Student: A tryptophan lies among the hydrophobic and acidic residues of this site on a DUF6881 domain-containing protein from Naumannella halotolerans. What suits such a surface?

The target sequence: MAKANHYIRVRWIHEYEELPVELYSELDSQGWELRKVEVFAGGRSQAADAYGGAGDTRLGGEPVLPIDEIALDPQFKPEFVDRREFEDAWRCARRSVARWAS

The starting antibody Fv: VH: QVQLVQSGAEVKKPGASVKVSCKASGYNVSRLILHWVRQAPGQRLEWMGWIILGSAVEKYSQKFQGRVTITRDTSASTAYMELSSLRSEDTAVYYCAGSSLDGYYKRSKLYWGQGTLVTVSS VL: DIQMTQSPSTLSASVGDRVTITCRASQSVLRYLAWYQQKPGKAPKLLIYDAKSLQSGVPSRFSGSGSGTEFTLTISSLQPDDFATYYCQQGLLLPLTFGQGTKVEIK

Tutor: Structures and outcomes here are computed, not measured, with each binding change reflecting how a prediction model scores the interface. HC and LC mark the antibody's heavy and light chains, and numbering is sequential along each chain.

Student: The first trial is HC R107G. What does removing that side chain do?

Tutor: This CDR-H3 arginine has no stable target contact, and the swap leaves the score about level. Glycine makes none either, so the side chain seems dispensable in this pose. The starting design remains the baseline.

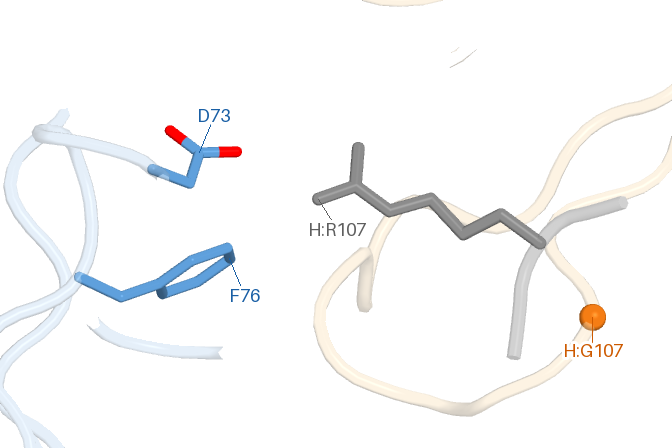
HC R107G beside target D73 and F76, with the old side chain gray, the new one orange and target residues blue. Dashes in these pictures mark polar contacts in a single prediction; the discussion ignores those that don't recur across predictions.

Student: And LC L93V, in CDR-L3?

Tutor: The leucine has no lasting hold on the target. Predicted binding hardly moves, probably because valine has none either, so the baseline stands.

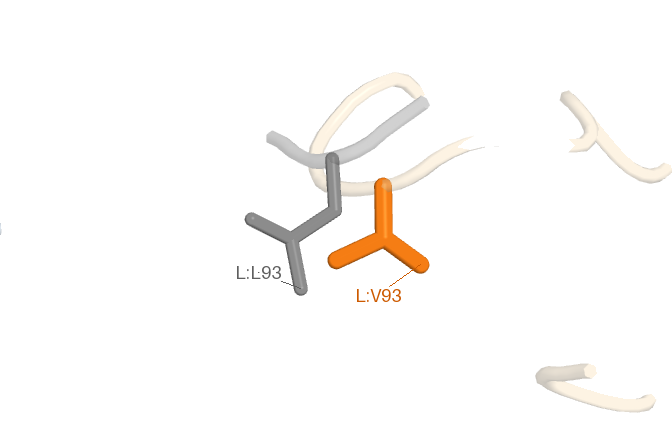
LC L93V, with the old binder laid onto the new pose.

Student: LC R31, in CDR-L1, forms a salt bridge with target E69. What about LC R31K?

Tutor: It is a tie by the score, and arginine stays. Lysine keeps the charge but loses the bridge, suggesting that this pairing contributes little.

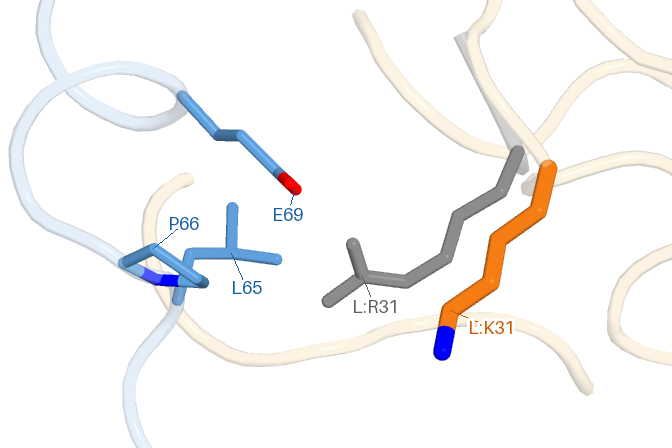
LC R31K near target L65, P66 and E69.

Student: What if the unengaged leucine becomes aromatic, with LC L93Y?

Tutor: That is expected to make little difference and isn't kept. The pose shifts and heavy-chain contacts rearrange, but tyrosine finds no consistent partner.

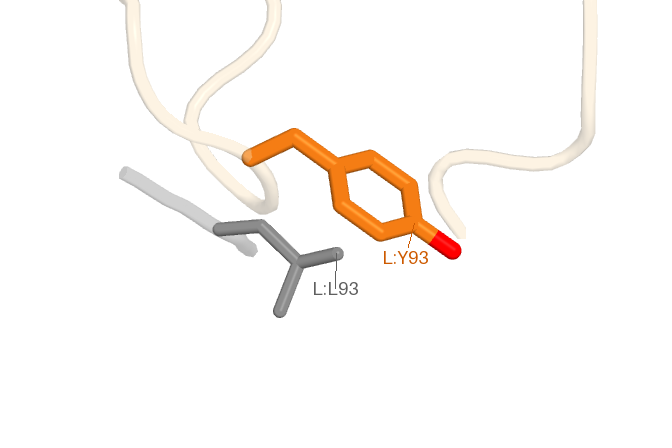
LC L93Y, with the old binder superimposed on the new pose.

Student: HC G54, in CDR-H2, just grazes target D56. How does HC G54Y fare?

Tutor: It is a predicted loss, so glycine stays. Tyrosine only brushes target E18, while HC I52 loses contact with target L19. The loop may accommodate the bulk poorly.

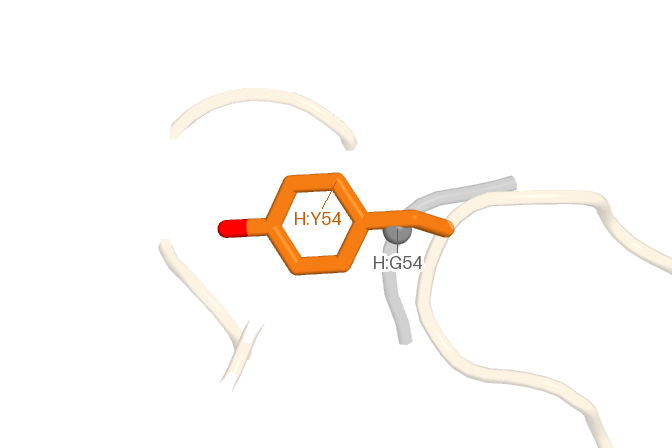
HC G54Y, with the old binder overlaid on the new pose.

Student: HC Y104, in CDR-H3, nestles against target V10, L23, V64, I70 and F76, with a backbone hydrogen bond to L65. What does HC Y104M do?

Tutor: The score is about the same, and the baseline holds. Methionine retains only the contacts with target V10 and L23, so a flexible hydrophobic side chain apparently suffices in this pose.

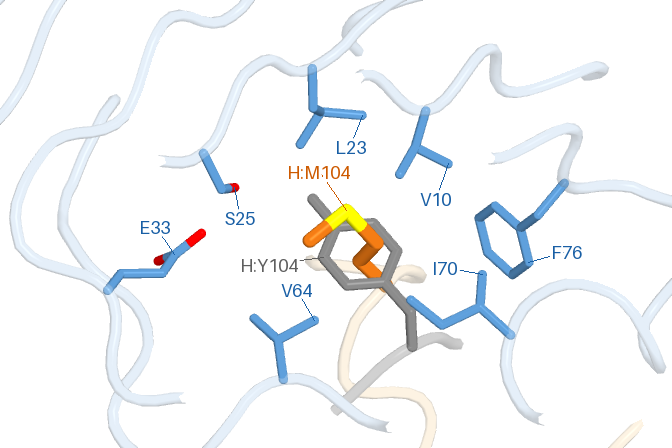
HC Y104M among target V10, L23, V64, I70 and F76.

Student: LC L92, in CDR-L3, has no regular target partner. What about LC L92Y?

Tutor: This swap is expected to help and becomes the baseline. Tyrosine merely skims target D73 and Q75, but the pose shifts, and HC R31 gains a salt bridge and a backbone hydrogen bond with target D56. The benefit may therefore be indirect.

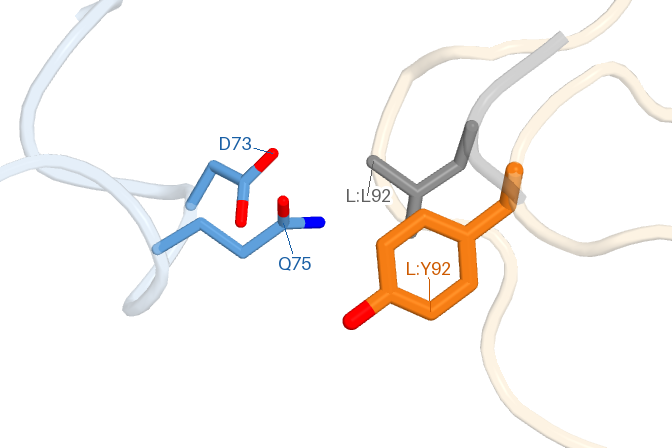
LC L92Y near target D73 and Q75, with the old binder laid onto the new pose.

Student: How do HC Y104I and HC R107G do together?

Tutor: In this baseline, HC Y104 lies against target W12 and L23 and hydrogen-bonds to K36 and E38, while HC R107 forms a salt bridge with target D73. The pair is inferior by the score and is dropped. Isoleucine touches target W12 and F76, but those polar links vanish. Either swap could be responsible.

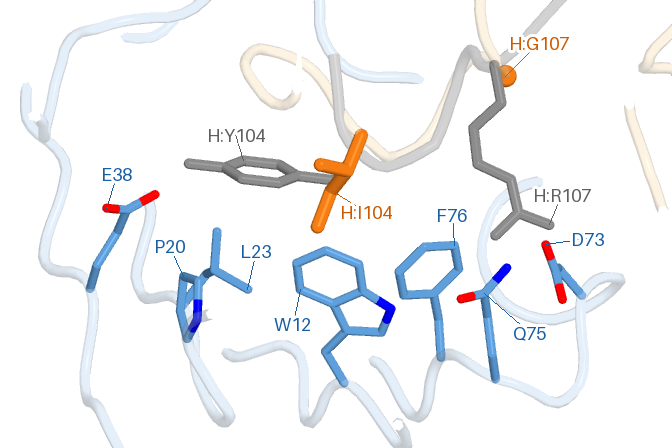
HC Y104I and HC R107G with target W12, L23, E38, D73 and F76.

Student: HC R31, in CDR-H1, bridges to target E38 and D56. What happens with HC R31M?

Tutor: The variant is far less likely to bind, by the model, so arginine stays. Methionine still rests against target D56 but cannot pair with either acid, which probably explains the drop.

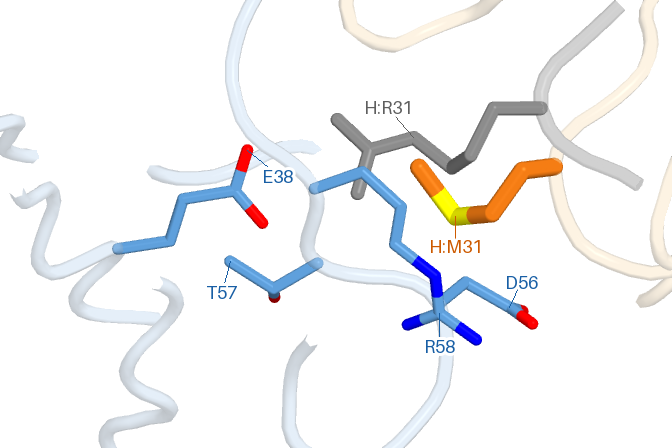
HC R31M beside target E38, D56, T57 and R58.

Student: What about HC Y104N alone, replacing the ring that meets target W12, L23, K36 and E38?

Tutor: It is expected to hurt and is set aside. Asparagine holds no stable contact. Although it can form hydrogen bonds, it is probably too short and polar to fill the ring's place.

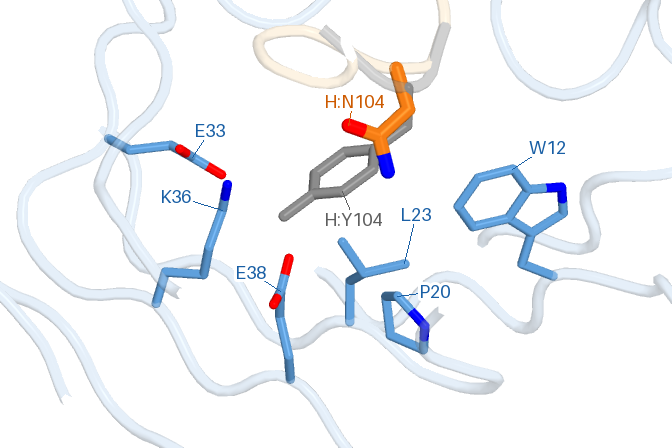
HC Y104N with target W12, L23, K36 and E38.

Student: HC K106, in CDR-H3, forms a salt bridge with target E62, hydrogen-bonds to the P63 backbone and leans on L65. And HC K106Y?

Tutor: A predicted loss follows, leaving the baseline unchanged. Tyrosine keeps none of those contacts, suggesting that this spot suits a flexible, positive side chain.

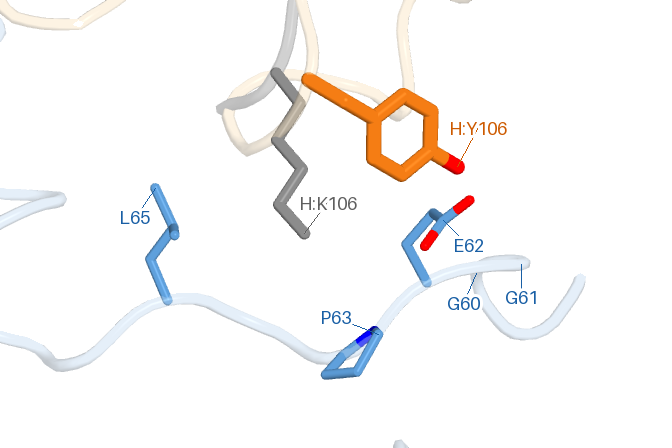
HC K106Y near target E62, P63 and L65.

Student: HC D102, in CDR-H3, sits near the like charge of target E38, and LC Y32, in CDR-L1, touches and hydrogen-bonds to target D73. What comes of HC D102Y with LC Y32V?

Tutor: The predicted loss is large, and neither is kept. The model cannot place this variant reliably, so contacts cannot explain the result or separate the swaps.

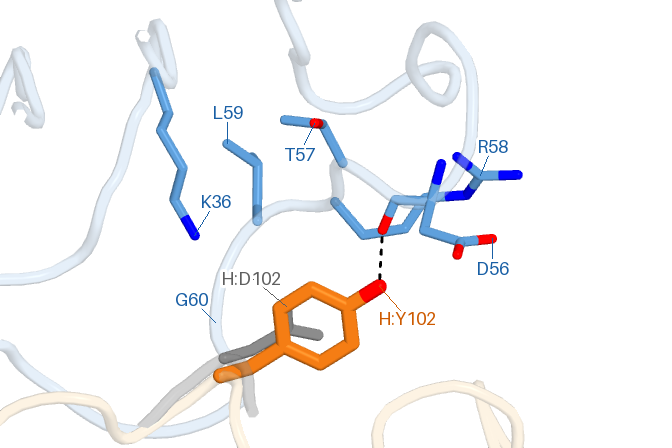
HC D102Y with target K36, D56, R58 and L59.

Student: Neighboring HC G103 makes no persistent contact. How does HC G103N turn out?

Tutor: It is superior by the score and joins the baseline. Asparagine has no steady partner either, and HC R31 even loses its bridge to target D56, so the contacts leave this gain unexplained.

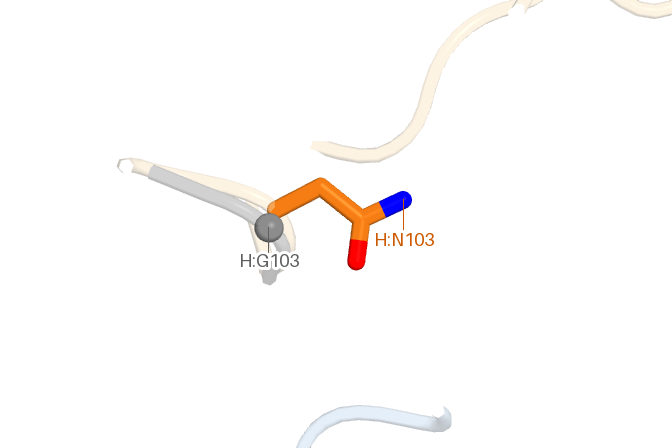
A close-up of HC G103N.

Student: HC S30, in CDR-H1, hydrogen-bonds to target D56, and HC K106 still meets target E62, P63 and L65. What about HC S30R with HC K106R?

Tutor: That design is more likely to bind, by the model, and both swaps carry forward. HC R30 forms a salt bridge with target D56. HC R106 keeps lysine's partners, though it lies against target E62 without the bridge, and HC N103 now hydrogen-bonds to the target G61 backbone. The new charge pair is a plausible cause, but neither swap is tested alone.

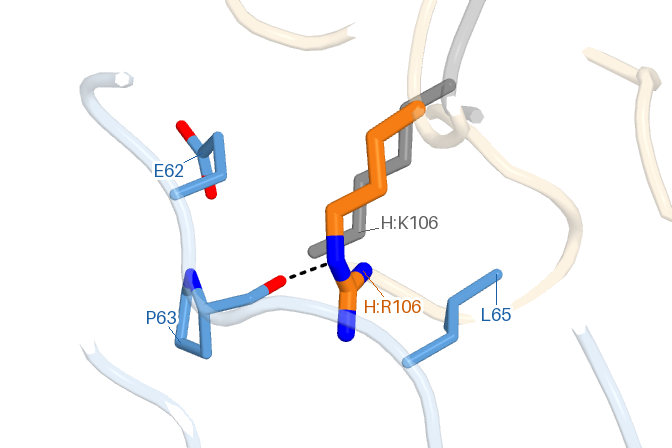
HC K106R beside target E62, P63 and L65.

Student: And HC D102P with HC Y104L?

Tutor: The aspartate is still near target E38, while the tyrosine contacts target W12, L23 and F76 and hydrogen-bonds to K36 and E38. Together the swaps are expected to hurt greatly, and both are discarded. Proline meets target W12 and F76, and leucine touches target I70 and F76, with a backbone hydrogen bond to L65. Losing tyrosine's polar bonds may matter, as may proline's constraint on the loop.

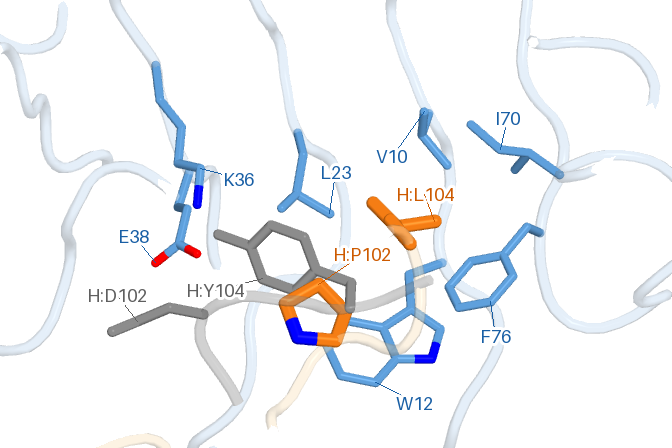
HC Y104L and HC D102P among target W12, L23, K36, E38, I70 and F76.

Student: Which design comes out best overall?

Tutor: The one carrying LC L92Y, HC G103N, HC S30R and HC K106R. It is far superior to the start by the score, and its interface is confidently predicted.

Its sequence: VH: QVQLVQSGAEVKKPGASVKVSCKASGYNVRRLILHWVRQAPGQRLEWMGWIILGSAVEKYSQKFQGRVTITRDTSASTAYMELSSLRSEDTAVYYCAGSSLDNYYRRSKLYWGQGTLVTVSS VL: DIQMTQSPSTLSASVGDRVTITCRASQSVLRYLAWYQQKPGKAPKLLIYDAKSLQSGVPSRFSGSGSGTEFTLTISSLQPDDFATYYCQQGYLLPLTFGQGTKVEIK

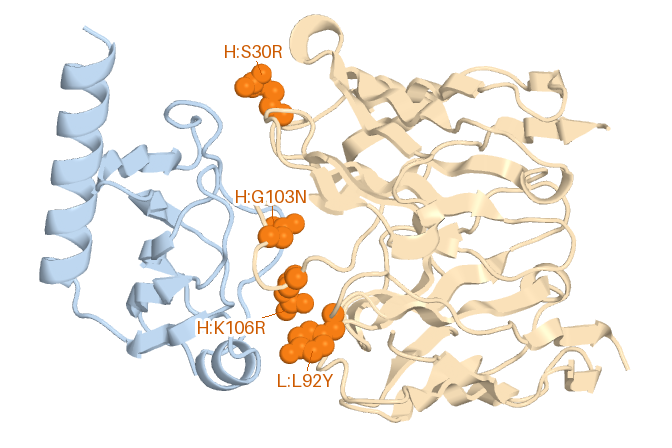
The final complex, with the target pale blue, the binder pale orange and side chains that differ from the start as orange spheres.

Student: So what does this target want from a binder?

Tutor: The predictions favor a tyrosine-bearing CDR-H3 over the hydrophobic patch. HC Y104 combines packing against target W12 with hydrogen bonds to K36 and E38, while HC Y105, never varied, covers target V10, L23, V64, L65, I70 and F76.

Around that patch, they favor long, positive side chains facing acids: HC R31 at target E38 and, as a pair, HC R30 and HC R106 at target D56 and E62. They also prefer LC Y92 and HC N103, for less clear reasons.

They argue against removing the charge of HC R31, putting tyrosine at HC positions 54 or 106, or shrinking HC Y104 in the final pose. Replacing HC D102 or LC Y32 also looks risky, though that evidence comes only from paired swaps.